Side-chain swaps in a minibinder for a DUF427 protein

The target is a bacterial DUF427 domain-containing protein: MSDKSHKATAYLDDKVIAKTDAAVFLEGNYYFPKEDVSLDYFGESSRTYTCPWKGLANYKHLQVDGKVVEDAAWTYQAPSKAAEEITGHIAFDQSLGIRVVAEA

The starting binder is: SLAHLSPAEQMERAQFAARMIYEHPDELSREELIRYIREYIELIRLQGAPNPYVRYRERMLRAVEAMQ

In silico complex, binder last:
């Protein structure tokens, strides 16, 4: 038996901000199911981006232990059909000091 | 430059380019695919795409350019 899963952990510094056995890898990003993300760490952002393929993304700030990383994460609440598997999932901008480690 | 297009026109062009790249790549020559990917990158930059989105498409472009 061979199971393939996208196990992933997201860190800000050494703090775990999300961990899942069920990440979806799409277009170079790991998308974490909403239930596997510590939402207490997130604040609402007014930032949006409309992907021509996936649709409207809403951003969230990351706020951990007094540190604020603006627009650190995004989610697609109503993506196109081609991206429906990431509906409500959260991805992180690794250029902002967030590490995402995927397990083989 | 596509910067002269209105934001709505930029989005329409970007949506079309995305459909060609993702839904119909087998109907394109290598050169046509390169042109659509380059156009898409320019359009998403004008629309404010986050760096990870742009970098992913730049990697895609390099991979297609390396095909024979």
């Amino acid at each position: 038996m061979s199971d393939k899963s996208h196990k992933a952990t997201a860190y800000l510094d050494d703090k775990v901000i999300a961990k899942t056995d069920a990440a979806v890898f799409l277009e170079g990003n790991y998308y974490f199911p909403k239930e596997d993300v510590s939402l207490d760490y997130f604040g609402e952002s007014s930032r949006t981006y409309t992907c021509p393929w996936k649709g409207l993304a809403n951003y969230k700030h990351l706020q951990v232990d007094g540190k604020v990383v603006e627009d650190a994460a995004w989610t697609y609440q109503a993506p196109s059909k081609a991206a429906e598997e990431i509906t409500g999932h959260i991805a992180f901008d690794q250029s902002l000091g967030i590490r995402v480690v995927a397990e083989a | 430059s596509l910067a002269h297009l209105s934001p709505a026109e930029q989005m329409e062009r970007a949506q079309f380019a995305a459909r060609m790249i993702y839904e119909h790549p087998d109907e394109l020559s290598r050169e046509e695919l390169i042109r659509y990917i380059r156009e898409y990158i320019e359009l998403i930059r004008l629309q404010g795409a986050p760096n990870p989105y742009v970098r992913y498409r730049e990697r895609m472009l390099r991979a297609v350019e390396a095909m024979q």

Every structure and every change in binding here is computed, not measured.

Does Y40F, in the binder's second helix, push predicted affinity up or down? Down. Y40 rests against target P52, whereas the F40 variant cannot be placed reliably on the target. Only a hydroxyl is removed, so that group seems to matter, though the contacts do not show why. The starting design remains the reference, the best so far, on which each trial builds.

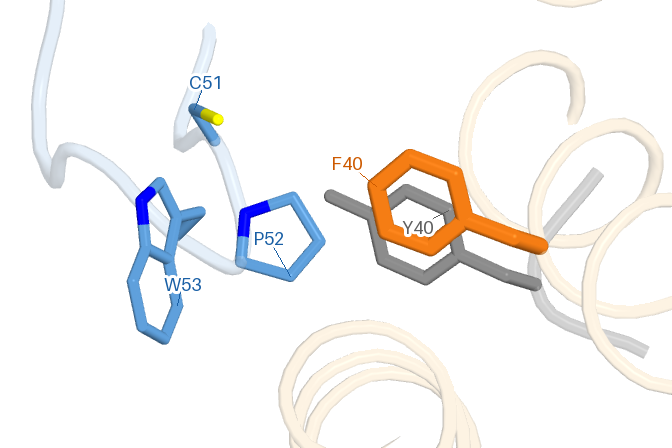
Y40F beside target C51, P52 and W53, with the old side chain gray, the new one orange and target residues blue. These views use one predicted model apiece and draw its polar contacts as dashes; some don't hold up in repeat predictions, and the text doesn't count them.

Y22K in the first helix with Q47M in the second: keep or toss? Keep; predicted binding improves greatly. K22 gives up the tyrosine's hydrogen bond to target E27 but still lies against target W53. Q47 only grazed target Y49, while M47 settles against target P52. A positive charge near a glutamate and a nonpolar chain on a proline are both plausible gains, but the trial cannot separate them. Both enter the reference.

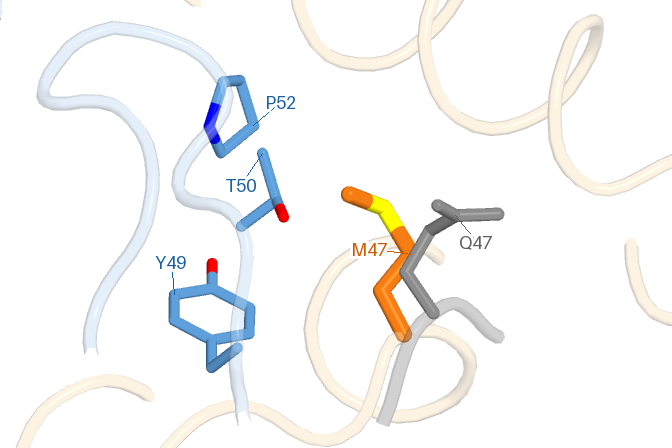
Q47M with target Y49, T50 and P52.

Is there any binding benefit from A3S, in the binder's opening loop? No predicted benefit, and no harm. Neither alanine nor serine keeps steady contact with the target, which probably explains the indifference. A3 stays.

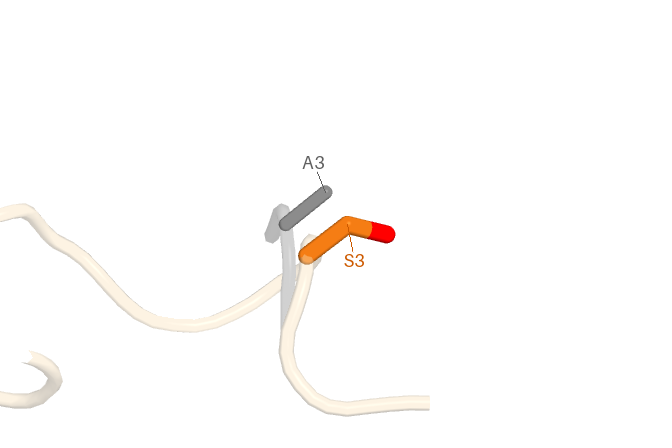
A3S, with no target residue near enough to draw.

With A49Y, in the loop after the binder's second helix, is binding tightened or loosened? Greatly loosened, by the look of the prediction. The alanine sits against target Y49, and a tyrosine in its place leaves no dependable binding arrangement. The spot may be too cramped for a ring.

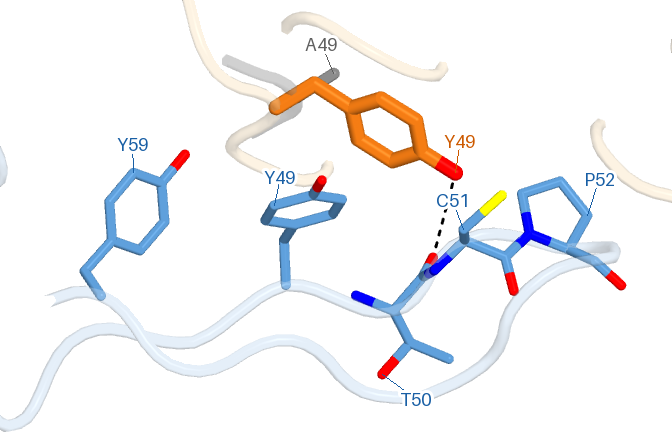
A49Y among target Y49, T50, C51, P52 and Y59.

Is the A49W variant a stronger binder than the reference? No, it is predicted to be far weaker. Tryptophan could in principle stack with target Y49, which the alanine touches, but again the complex becomes uncertain. This supports the idea that room is limited, and A49 stays.

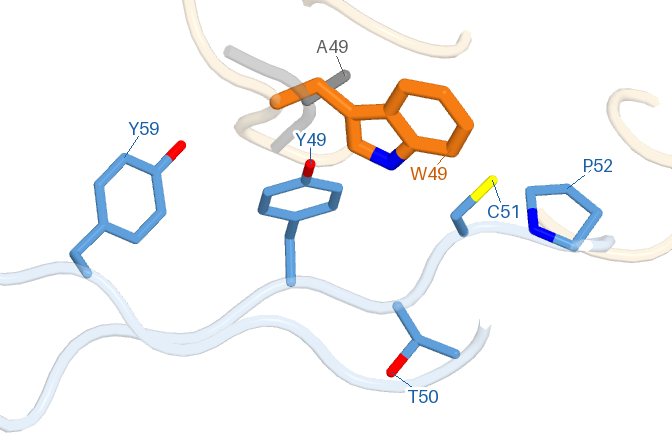
A49W among target Y49, T50, C51, P52 and Y59.

Is the variant with Y56F, in the third helix, a poorer binder? No, it is predicted to be a better one. Both rings lie against target E27 and G28. The tyrosine makes no hydrogen bond to the target, so removing its hydroxyl may spare the cost of partly burying a polar group. F56 joins the reference.

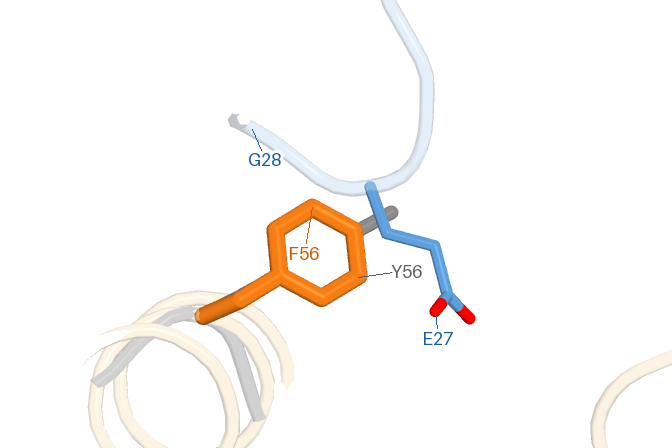
Y56F next to target E27 and G28.

Which way does Q15K, in the first helix, move the computed affinity? Down. Lysine touches target P52 just as glutamine does, but binder I44 loses its contact with that proline. The longer, charged side chain may disturb the largely nonpolar cluster there. Q15 stays.

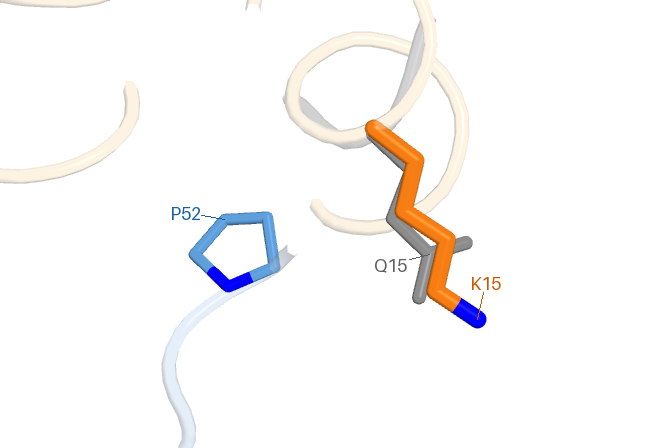
Q15K beside target P52.

N51D, at the start of the third helix: keep or toss? Keep; modelled binding improves. The asparagine only brushes target D93 and S95, whereas aspartate makes fuller contact with S95. Aspartate also tends to stabilize the start of a helix, which may outweigh having the acidic D93 nearby. The reference now carries D51.

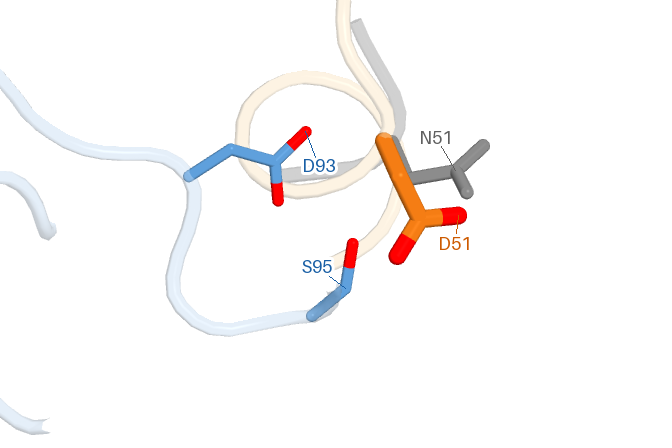
N51D near target D93 and S95.

Does A14L, in the first helix, bring any binding benefit? None; it is a large predicted liability. A14 fits against target P52, and with leucine the binder finds no convincing placement. The methyl group probably fills the available space already.

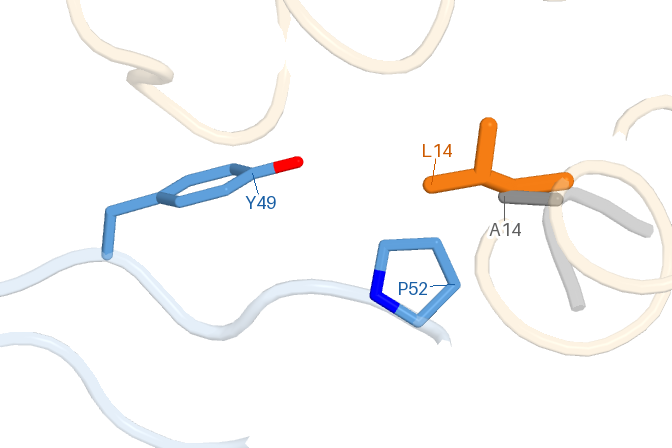
A14L with target Y49 and P52.

Does A14F tighten or loosen binding? The prediction loosens it greatly. Aromatic rings often pair well with proline, yet replacing the alanine that meets target P52 again leaves the complex unresolved. Size seems to count for more than nonpolar surface here, and A14 stays.

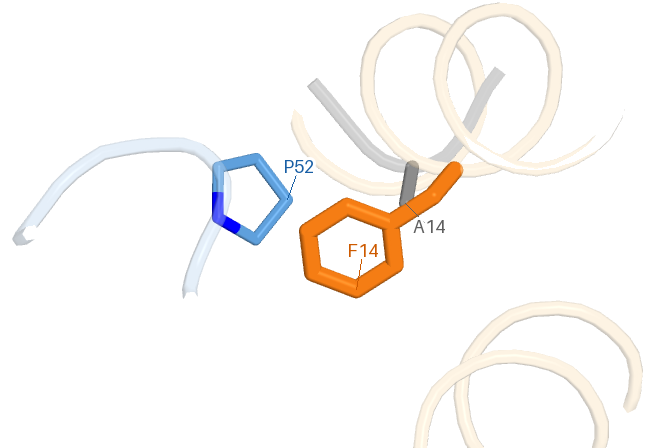
A14F beside target P52.

Is the variant with R57K, in the third helix, stronger than the reference? No, far weaker in the prediction. Lysine keeps the salt bridge to target E27, but other contacts shift. Binder Y53 gains a hydrogen bond and packing with E27, while losing its hydrogen bond to target Y31 and its contact with target Y49. Binder D51 also leaves target S95. Arginine's reach and broad tip may hold an arrangement that charge alone cannot, and R57 stays.

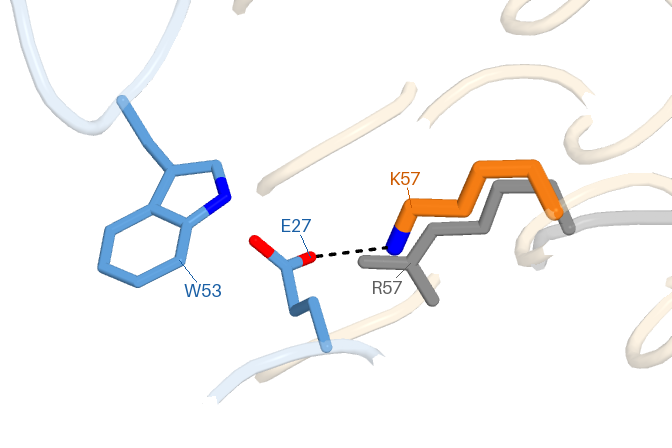
R57K with target E27 and W53.

Is the K22E variant a poorer binder? Yes, it is predicted to be much poorer. In the current reference, K22 forms a salt bridge with target E27 and lies against target W53. Glutamate holds neither contact, probably because E27 repels it. A new hydrogen bond from binder Y53 to target K54 does not compensate, so K22 stays.

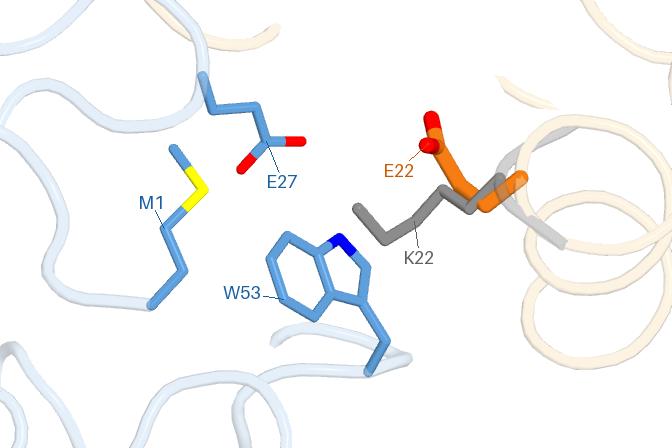
K22E with target M1, E27 and W53.

Do K22E and A49V together push affinity up or down? Far down, as computed. The reference's lysine meets target E27 and W53 and its alanine meets target Y49, but the double variant has no reliable placement. Since K22E alone is so costly, valine's share is unclear. Neither swap is kept.

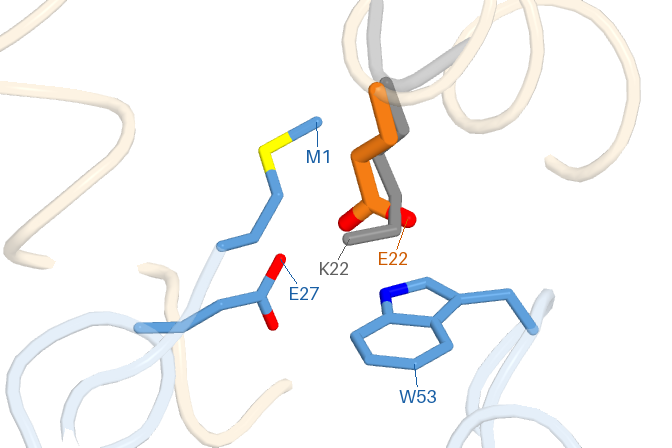
K22E, with the variant laid onto the earlier design's pose, near target M1, E27 and W53.

A49P: keep or toss? Toss; predicted binding worsens sharply. Proline touches target Y49 as alanine does, so the contacts do not explain the loss. Directly before binder P50, a second proline may force an unsuitable shape on the loop.

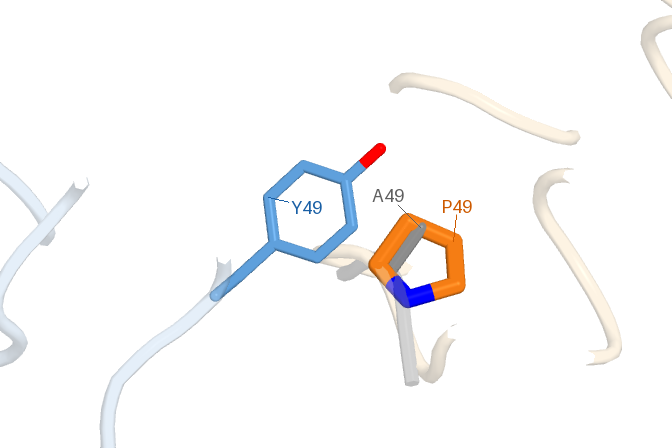
A49P beside target Y49.

Is anything gained from A14E with Y40N? No, the pair is a heavy predicted liability. Both original residues touch target P52, and the variant yields no trustworthy complex. Adding a charge and removing a ring could each spoil this patch, but the blame cannot be divided. Both swaps are dropped.

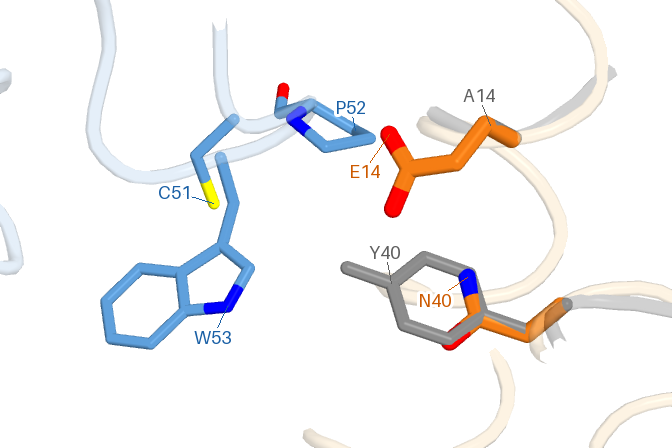
Y40N and A14E, with the variant laid onto the earlier design's pose, near target C51, P52 and W53.

With D51E and R57Q, is binding tightened or loosened? Loosened, going by the prediction. E51 only skims target D93 and S95, and Q57 loses the salt bridge to target E27. As with R57K, binder Y53 turns toward E27 and away from target Y31 and Y49, and here it also leaves target K54. Binder G48 gains a backbone hydrogen bond to target Y59. The recurring shift suggests that arginine helps position Y53, though either swap could contribute to the loss. Neither is kept.

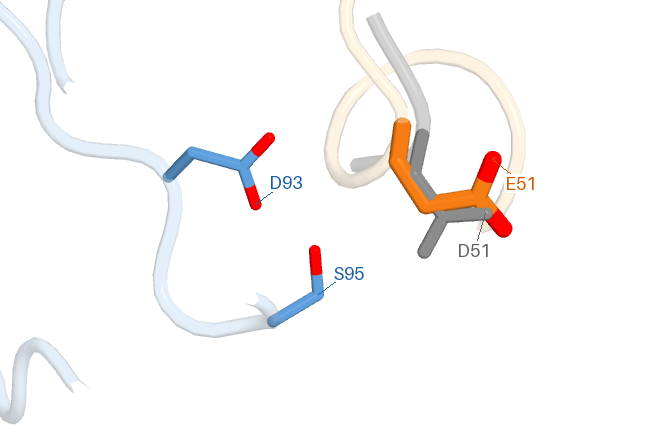
D51E near target D93 and S95.

Is the A49S variant stronger than the reference? No, it is predicted to be about equivalent. Serine preserves the alanine's contact with target Y49. Together with the earlier swaps, this suggests that the position needs a small residue that leaves the backbone free, and tolerates some polarity. A49 stays.

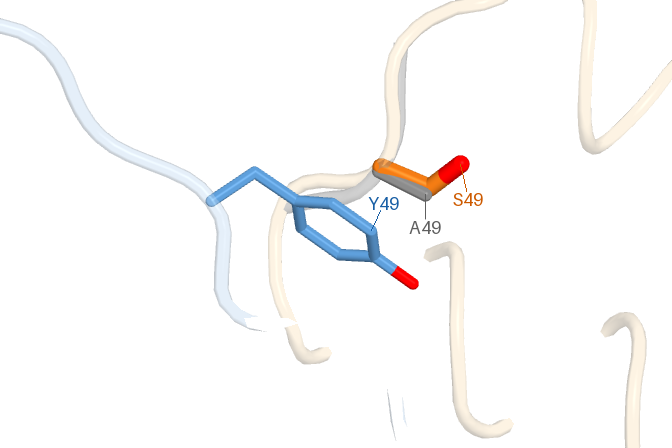
A49S beside target Y49.

Is the variant with I44L in the second helix and R59S in the third a poorer binder? Yes, poorer in the prediction. Isoleucine rests on target P52, whereas leucine merely grazes target Y49. Serine loses the arginine's faint contact with target G28, and binder Y53 parts from target K54. Lost packing around the proline is a plausible cause, but neither swap is tested alone. Both are dropped.

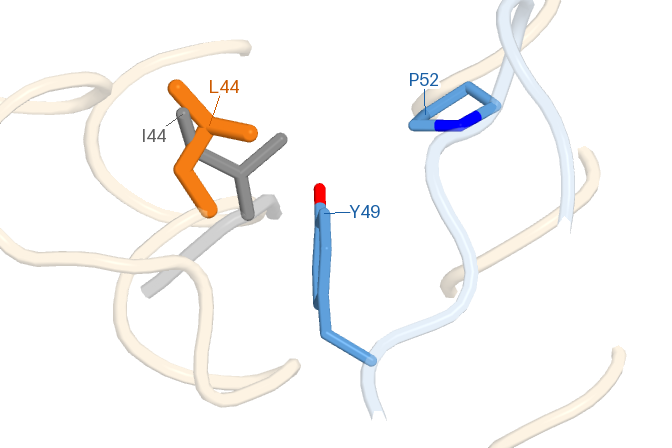
I44L with target Y49 and P52.

The best design overall carries Y22K, Q47M, N51D and Y56F, and is predicted to bind far better than the start, with a confidently modelled interface: SLAHLSPAEQMERAQFAARMIKEHPDELSREELIRYIREYIELIRLMGAPDPYVRFRERMLRAVEAMQ

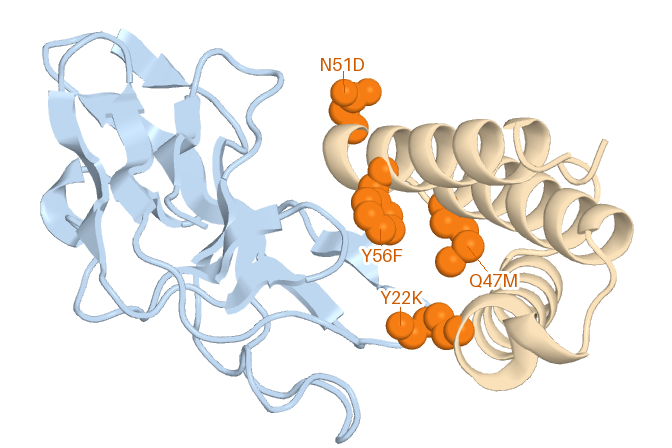
The whole final complex, with the target pale blue, the binder pale orange and the side chains that differ from the start as orange spheres.

The predictions favor a close, mostly nonpolar cradle for target P52, formed by binder M11, A14, Q15, Y40, I44 and M47. Within it they prefer a small alanine at 14, tyrosine over phenylalanine at 40 and glutamine over lysine at 15. At target E27 they favor positive partners, lysine at binder position 22 and specifically arginine at 57, with phenylalanine at 56 covering E27 and G28.

The favored binder loop has alanine or serine at 49 against target Y49, flanked by G48, whose backbone bonds to target R47, and P50, which meets target Y49, Y59 and W74. Just beyond it, aspartate suits position 51 beside target S95. Binder Y53, never swapped, appears central, with hydrogen bonds to target Y31, W74 and Y76. The predictions argue against bulk at binder positions 14 and 49, proline at 49, negative charge at 22, and changes that pull Y53 away from its aromatic partners.